The target is a DUF4325 domain-containing protein from Pseudomonadota, possibly a single domain of it.

Target sequence (residues written without a prefix): MSDVFLAKEFSRHPAGRYKKDGPYSGELFREKYLIPAVDHREAIVVHLDGARGYGSSFLEEAFGGLVRMYSKETVEKFILLDSRDDNLLQRIKSYMQNAKGSDTSPKTRWFGV

Starting antibody Fv (heavy chain H: and light chain L:, each numbered sequentially): VH: EVQLVQSGAEVKKPGASVKVSCKASGYTFTRHLLYWVRQAPGQGLEWIGEILPVTNVINFNEKFKSRATLTVDTSTSTAYLELSSLRSEDTAVYYCARPDGFEYWGQGTLVTVSS VL: DIQMTQSPSSLSASVGDRVTITCKASQNIKKNLAWFQQKPGKAPKGLIRSGSTLESGVPSRFSGSGSGTDFTLTISSLQPEDFATYYCQQYYSTPYTFGQGTKVEIK

Folding the sequences together gives this model.
Amino acid sequence: MSDVFLAKEFSRHPAGRYKKDGPYSGELFREKYLIPAVDHREAIVVHLDGARGYGSSFLEEAFGGLVRMYSKETVEKFILLDSRDDNLLQRIKSYMQNAKGSDTSPKTRWFGV
Amino acid sequence: EVQLVQSGAEVKKPGASVKVSCKASGYTFTRHLLYWVRQAPGQGLEWIGEILPVTNVINFNEKFKSRATLTVDTSTSTAYLELSSLRSEDTAVYYCARPDGFEYWGQGTLVTVSS
Amino acid sequence: DIQMTQSPSSLSASVGDRVTITCKASQNIKKNLAWFQQKPGKAPKGLIRSGSTLESGVPSRFSGSGSGTDFTLTISSLQPEDFATYYCQQYYSTPYTFGQGTKVEIK
Repeated sequence: MSDVFLAKEFSRHPAGRYKKDGPYSGELFREKYLIPAVDHREAIVVHLDGARGYGSSFLEEAFGGLVRMYSKETVEKFILLDSRDDNLLQRIKSYMQNAKGSDTSPKTRWFGV
Repeated sequence: EVQLVQSGAEVKKPGASVKVSCKASGYTFTRHLLYWVRQAPGQGLEWIGEILPVTNVINFNEKFKSRATLTVDTSTSTAYLELSSLRSEDTAVYYCARPDGFEYWGQGTLVTVSS
Repeated sequence: DIQMTQSPSSLSASVGDRVTITCKASQNIKKNLAWFQQKPGKAPKGLIRSGSTLESGVPSRFSGSGSGTDFTLTISSLQPEDFATYYCQQYYSTPYTFGQGTKVEIK
């Protein structure tokens, strides 16, 4: 397989975290394209250019949610990202890095000064 | 049909190197991870490392990292394991495998290390 | 490294028996576990991936269950061709590691 051109094959307007949030959510993108690739241990290239923009909830659920299901090591091995937008790539990598979560902390945010 | 065909048995002296080949056919070689696994006589299975040809990303079992080299030749759809500074403990059958369900294994290559 | 502990190391059984083999991971590997069958002089053969998904062409008498740290391979009615050594393997993180194997012998 496989390349997926997100703007052409999924939506030019990806939005929302969960399927209940709309028809082009991060959860749905993960289910249709990302989970199958990881389950079959086959590399997929995700082409991100051409969409009107990506919200934090979409990106975190699609890519961070995938790391929560598998491991960061596994996800990075099979999910290859392609974009001319380096900031977008760094945002996605940050969501995957932080998706390990803290298993010892409450959901209360810490704020340092 | 998917096939992984390995090079023939080798006999080596301690301190030598060996290079085992694994020729793949019947699938898109560059998009699938390839494993190397070995099995010493009468022993279990030991994962050596992996390579993803499209990115040339390599991961090793740390035990082998200083002595092992994984390469691919995408023009011939062939993967290689080179293991240097051989010891008698490296006597084993060496397998390549495509881990997509682990249903696709090479036939194995016996490497014997003896004086 | 994630240590995989199989039990038993060997067992004797008769054709038609129900056989159960367990595999325990030293940490949570979610469902990233495979089961393999190996006969003498042959390469291993994949039976199950993702803890419970049968590989193509594997008879339905084989089943896998578990997630997290505790996994089980079951052969519901042992056949003559099932006498072999069975291995589990985690592929959650590198280095990938195998259990020590379980030899299933004819009684």

All structures and binding effects here are inferred by computation, and none has been measured.

## Step 1: H:Asn59

With H:Asn59Ile, predicted affinity for the target worsens sharply. The asparagine, in CDR-H2, only grazes Lys77, and the isoleucine variant cannot be placed reliably on the target. So light a contact does not explain the loss, though a polar side chain may suit the lysine's surroundings better. The starting Fv remains the working design.

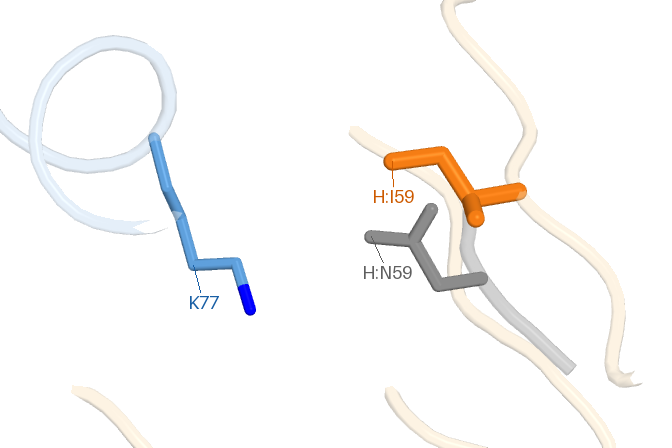
H:Asn59Ile beside Lys77, with the old side chain in gray, the new one in orange and the target in blue. Each close-up shows one of several predicted models, with close polar atoms joined by dashes; the text follows the consensus of the predictions, so the two can differ.

## Step 2: L:Thr94

For L:Thr94Ile, the model expects binding to fall steeply. This CDR-L3 threonine rests against Glu73 and hydrogen-bonds to it through both backbone and side chain. Isoleucine keeps the branched shape but trades the hydroxyl for more hydrocarbon, probably a poor match for a carboxylate. The modelled complex becomes uncertain, and threonine stays.

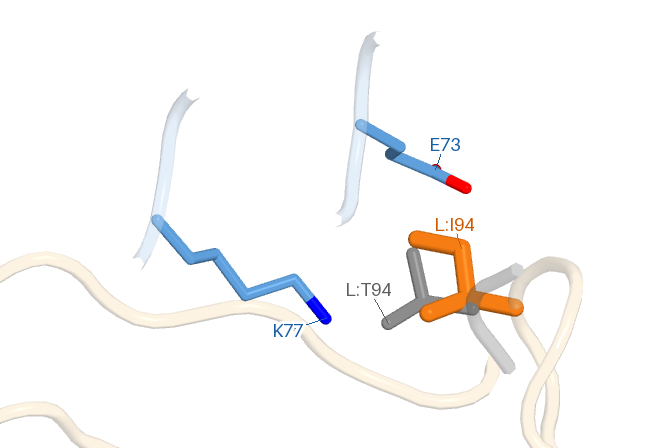
L:Thr94Ile, shown with Glu73 and Lys77.

## Step 3: L:Ser93

As for L:Ser93Lys, the binder is predicted to end up binding worse. The CDR-L3 serine brushes Glu73. Although lysine could in principle pair with that acid, the variant has no dependable binding arrangement to show such a pairing, and the cause of the decline is unclear. The mutation is dropped.

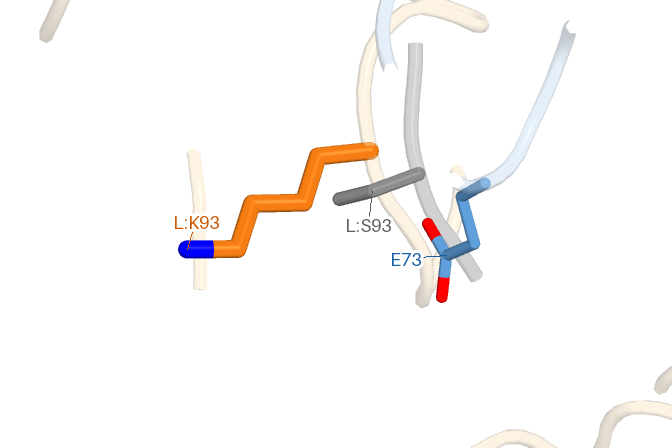
L:Ser93Lys near Glu73.

## Step 4: H:Tyr35

The binder receives H:Tyr35Val, and the predicted outcome is a large decline in binding. The CDR-H1 tyrosine hydrogen-bonds to Arg41; with valine, the model is unsure how the Fv sits. Valine has neither the reach nor the hydroxyl for that bond, and losing the ring may also leave a cavity beneath the loops. Tyrosine is retained.

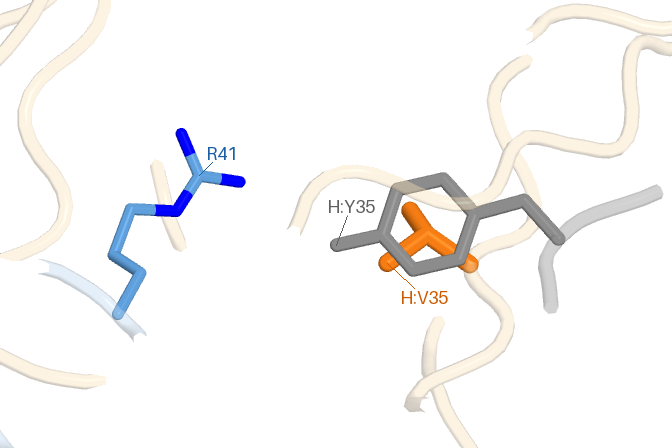
H:Tyr35Val, shown with Arg41.

## Step 5: L:Tyr91

L:Tyr91Glu lowers predicted affinity. In CDR-L3, the tyrosine lies against Arg41, and aromatic rings offer arginine a broad surface that suits its charge. Glutamate has the complementary charge, yet gives no trustworthy model of the complex. The ring's surface may matter more here than a possible salt bridge. The working design is unchanged.

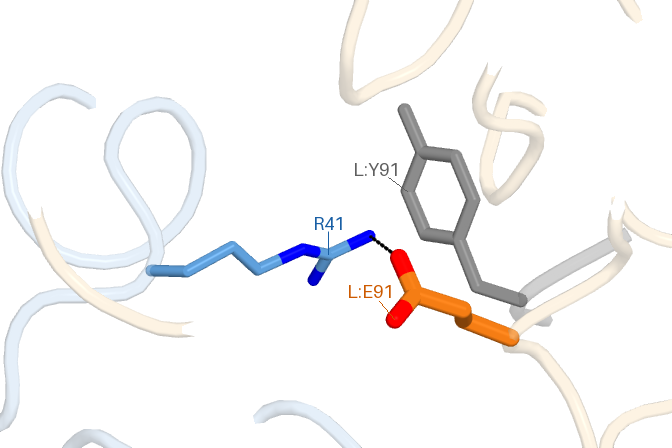
L:Tyr91Glu beside Arg41.

## Step 6: H:Phe102

For H:Phe102Glu, binding is expected to drop substantially. This CDR-H3 phenylalanine makes only glancing contact with Arg41, and the glutamate variant's position on the target is unresolved. The loss seems too large for that contact alone, so a charge may be disrupting hydrophobic packing that supports the loop. Phenylalanine stays.

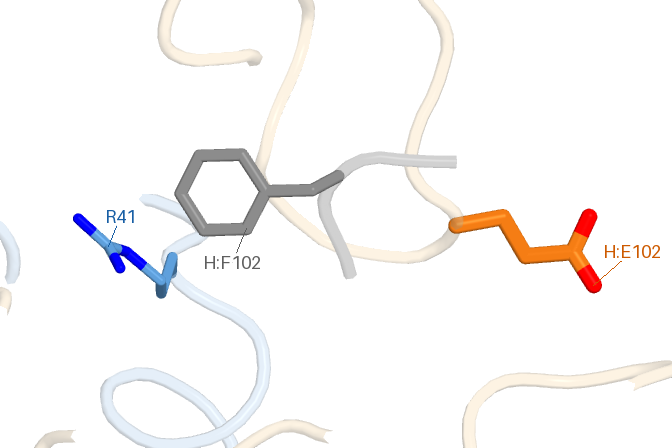
H:Phe102Glu near Arg41, with the variant overlaid on the earlier design's pose.

## Step 7: H:His32

With H:His32Asn, the binder should bind about as well as before, according to the model. Both histidine and asparagine sit against Glu42 from CDR-H1. A smaller polar side chain preserves the contact, which suggests that histidine's particular chemistry contributes little. The mutation is not carried forward.

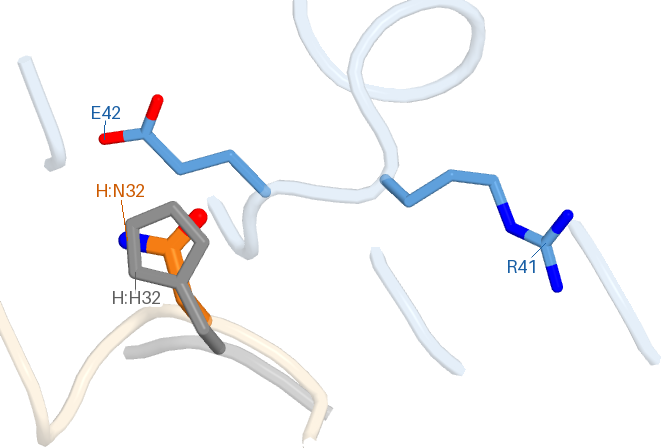
H:His32Asn, shown with Arg41 and Glu42.

## Step 8: L:Tyr92

The next mutation is L:Tyr92Ile, and the computed outcome is an improvement in binding. The CDR-L3 tyrosine leans on Tyr70 and Ser71 while its backbone hydrogen-bonds to Ser71. Isoleucine gives up the packing, but the backbone keeps its bond and also engages Thr74.

Nearby, L:Lys30 settles against Arg68 and L:Asn32 hydrogen-bonds to the Met69 backbone, while H:Tyr35 loses its bond to Arg41. The smaller side chain may let the light chain seat differently. L:Ile92 enters the working design.

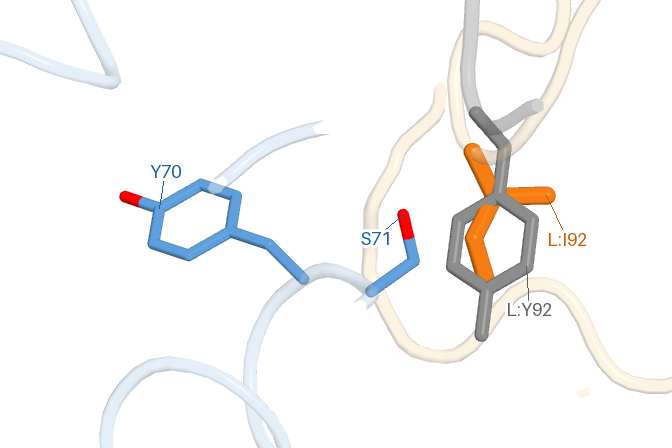
L:Tyr92Ile beside Tyr70 and Ser71.

## Step 9: H:His32

H:His32Phe greatly improves predicted affinity. Where histidine rests on Glu42, phenylalanine covers His40 as well. Further contacts appear between H:Leu33 and Arg41 and between H:Leu52 and Phe78, and the framework residue L:Arg49 forms a salt bridge with Asp39.

Since asparagine brings no gain here, the larger, nonpolar ring is the likely advantage, apparently seating the Fv more fully along the Asp39–Glu42 stretch. The mutation joins the working design.

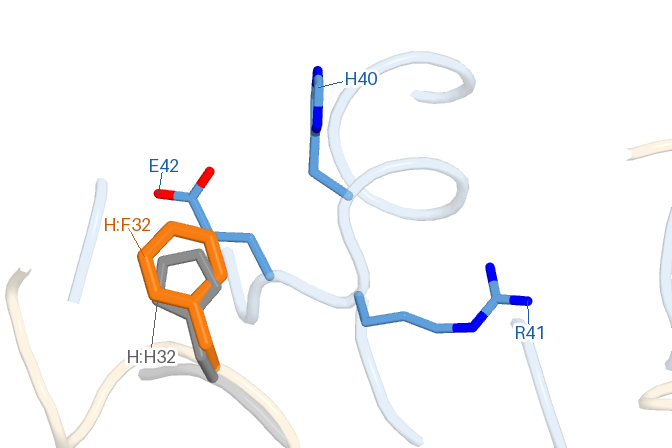
H:His32Phe, shown with His40, Arg41 and Glu42.

## Step 10: L:Thr94

For L:Thr94Asn, the model expects a large fall in binding. Threonine's hydrogen bonds and packing with Glu73 disappear, and asparagine holds no lasting contact with the target. The L:Ile92 backbone also loses Thr74, and H:Leu52 loses Phe78. An unfavorable approach between H:Glu50 and Glu73 is relieved, evidently without compensating. Polarity alone seems insufficient here, and threonine stays.

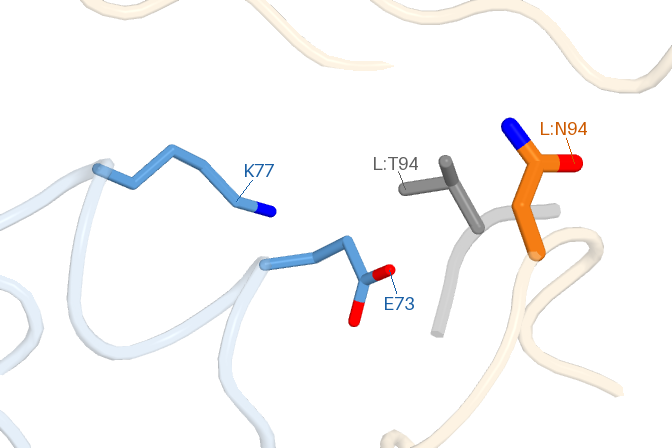
L:Thr94Asn, shown with Glu73 and Lys77.

## Step 11: L:Thr94

L:Thr94Leu leaves the binder binding far worse in the prediction. Leucine merely skims Glu73, with none of threonine's hydrogen bonds. H:Phe32 loses His40 and L:Lys30 loses its bond to the Val67 backbone, although L:Ser50 gains one to Asp39 and H:Glu50 no longer crowds Glu73. As with isoleucine, a bulkier side chain lacking a hydroxyl seems to unsettle the interface. The mutation is set aside.

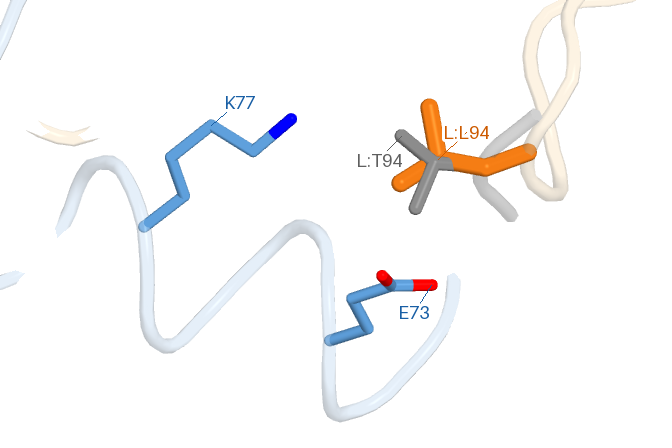
L:Thr94Leu, shown with Glu73 and Lys77.

## Step 12: L:Ser93

The binder takes L:Ser93Ile, with essentially no change in predicted binding. Isoleucine, like serine, is only at the fringe of Glu73, and the like-charge contact between H:Glu50 and Glu73 disappears to no evident benefit. This tolerance suggests that lysine's earlier penalty comes from its charge or length, rather than the missing hydroxyl. Serine is kept.

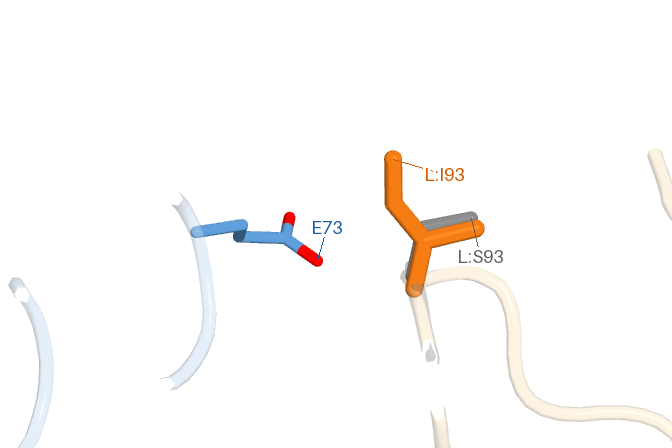
L:Ser93Ile near Glu73.

## Step 13: L:Asn32

Under L:Asn32Tyr, predicted affinity worsens severely. The CDR-L1 asparagine hydrogen-bonds to the Met69 backbone and nestles against Tyr70, at the end of a target helix. With tyrosine, no convincing complex emerges. Its ring is probably too large for a spot where a short amide can reach the main chain. Asparagine stays.

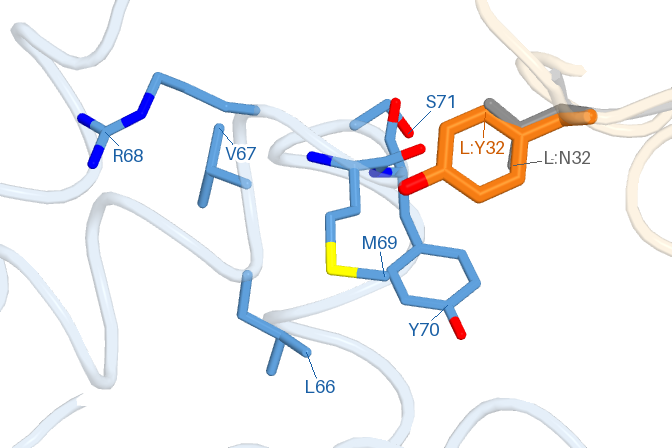
L:Asn32Tyr beside target residues Leu66 through Ser71, with the variant overlaid on the earlier design's pose.

## Step 14: H:Asp100

For H:Asp100Gly, the model expects binding to rise. The CDR-H3 aspartate hydrogen-bonds to His40 and lies against it, whereas glycine has only faint contact with Asp39 and Arg41. Elsewhere, L:Ile92 now rests on Tyr70.

The local contacts alone do not explain the gain. Removing an acid near Asp39 may ease repulsion, or glycine may let the loop fit the target's backbone more closely. H:Gly100 becomes part of the working design.

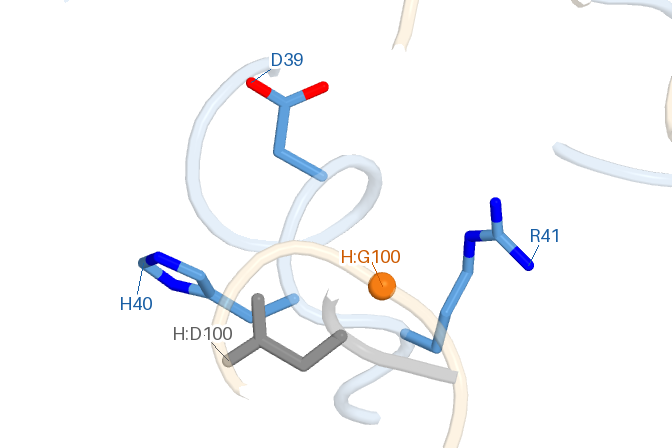
H:Asp100Gly, shown with Asp39, His40 and Arg41.

## Step 15: H:Phe102

As for H:Phe102Leu, predicted binding stays about where it is. Phenylalanine now sits against His40, and leucine does the same, though L:Ile92 loses touch with Tyr70. Set beside the glutamate result, this suggests the position needs hydrophobic bulk but not necessarily a ring. The working design keeps phenylalanine.

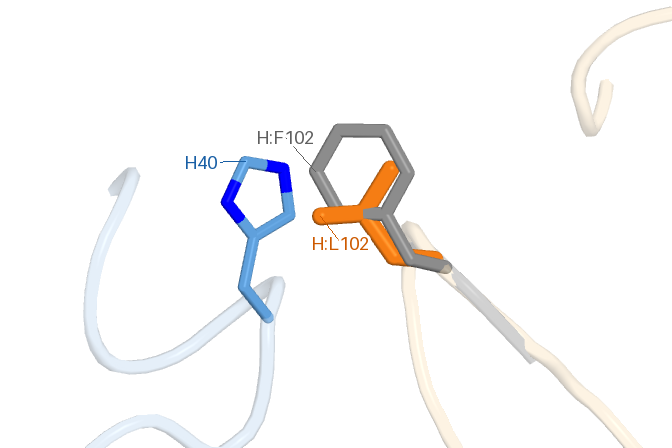
H:Phe102Leu beside His40.

## Step 16: L:Thr94

L:Thr94Ser is introduced, and the predicted outcome is a decline in binding. Serine preserves the backbone and side-chain hydrogen bonds to Glu73 but loses the packing, while L:Ile92 loses Tyr70 and its backbone bond to Thr74. The penalty is milder than for isoleucine, asparagine or leucine in earlier designs. The hydroxyl therefore seems to do much of the work, with threonine's methyl completing the fit. Threonine stays.

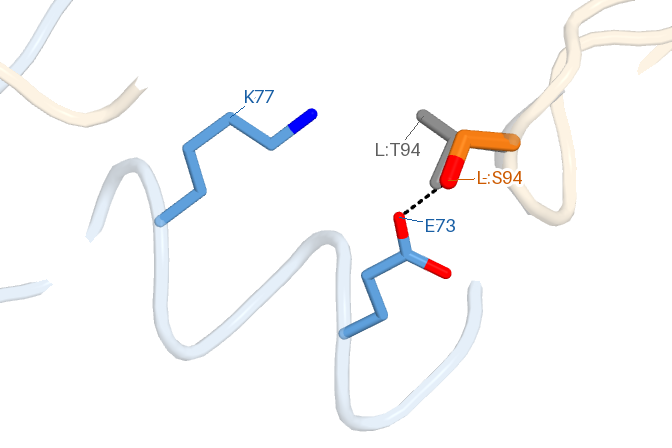
L:Thr94Ser, shown with Glu73 and Lys77.

## Step 17: L:Ile92

With the reversion L:Ile92Tyr, predicted affinity is maintained. Tyrosine keeps the Tyr70 contact and the backbone bonds to Ser71 and Thr74, and adds packing against Ser71. Isoleucine's earlier advantage thus appears to depend on context: with H:Phe32 and H:Gly100 present, the backbone reaches Thr74 with either side chain. Isoleucine is retained.

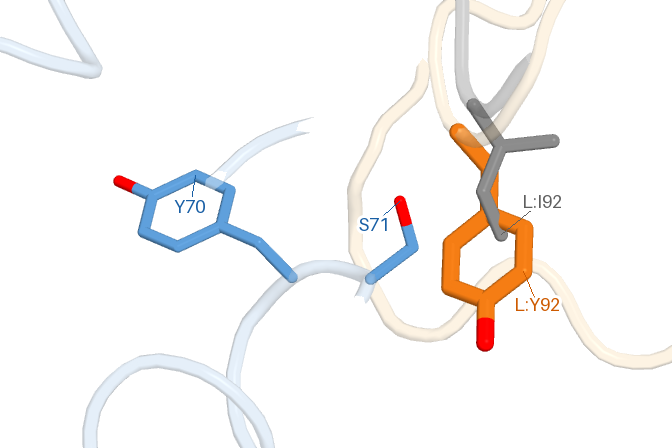
L:Ile92Tyr beside Tyr70 and Ser71.

## Step 18: L:Ser50

For L:Ser50Gly, binding is expected to hold. The CDR-L2 serine has only a marginal contact with Asp39, and glycine has no persistent contact at all. The side chain appears to contribute little, and the working design is left as it is.

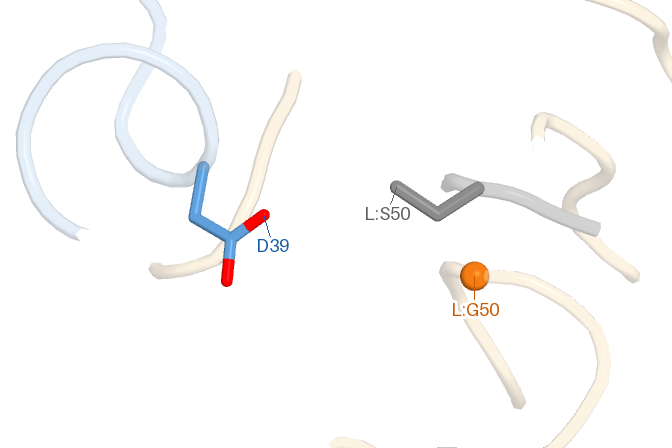
L:Ser50Gly near Asp39.

## The resulting design

The best design overall carries H:His32Phe, H:Asp100Gly and L:Tyr92Ile. It is predicted to bind far better than the starting Fv, and its interface is modelled with confidence.

Final sequence: VH: EVQLVQSGAEVKKPGASVKVSCKASGYTFTRFLLYWVRQAPGQGLEWIGEILPVTNVINFNEKFKSRATLTVDTSTSTAYLELSSLRSEDTAVYYCARPGGFEYWGQGTLVTVSS VL: DIQMTQSPSSLSASVGDRVTITCKASQNIKKNLAWFQQKPGKAPKGLIRSGSTLESGVPSRFSGSGSGTDFTLTISSLQPEDFATYYCQQYISTPYTFGQGTKVEIK

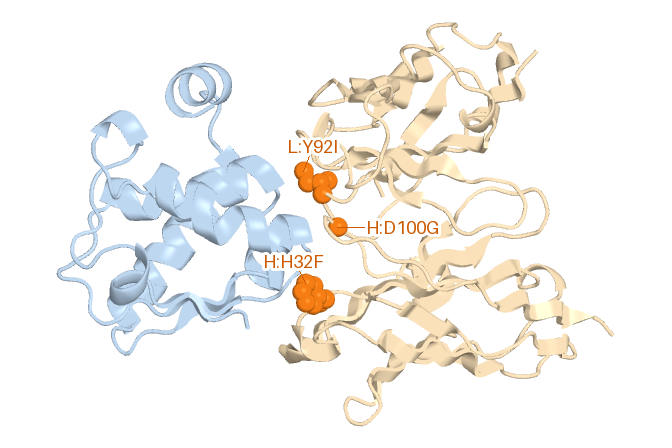
The whole final complex, with the target in pale blue, the binder in pale orange and side chains that differ from the start as orange spheres.

## What this target wants

Along Asp39–Ala43, the predictions favor hydrophobic cover combined with backbone pairing. H:Phe32, the source of the largest predicted gain, spans His40 and Glu42. H:102 takes phenylalanine or leucine against His40, and glycine is preferred to aspartate at H:100. H:Leu33, H:Pro99 and L:Tyr91 surround Arg41. The backbones of H:Gly101, H:Leu33 and H:Arg31 bond to those of Asp39, Arg41 and Ala43, respectively, and L:Arg49 pairs with Asp39.

Along Val67–Phe78, they favor precisely placed polar groups. L:Thr94 supplies a hydroxyl and a compact fit at Glu73, and every replacement tried lowers predicted binding. The short amide of L:Asn32 and the amine of L:Lys30 engage the target's backbone between Val67 and Tyr70. L:92 bonds through its backbone and accepts isoleucine or tyrosine in the final setting. H:Glu50 and L:Tyr96 hold Lys77, while H:Leu33 and H:Leu52 cover Phe78, although none of these was varied.

The predictions argue against adding charges simply because an opposite charge is close, as with glutamate at L:91 or H:102 and lysine at L:93. They also disfavor a bulky ring at L:32, isoleucine at H:59 and valine at H:35, even though the tyrosine's hydrogen bond there does not persist. Isoleucine at L:93 and glycine at L:50 are tolerated, but offer no predicted gain.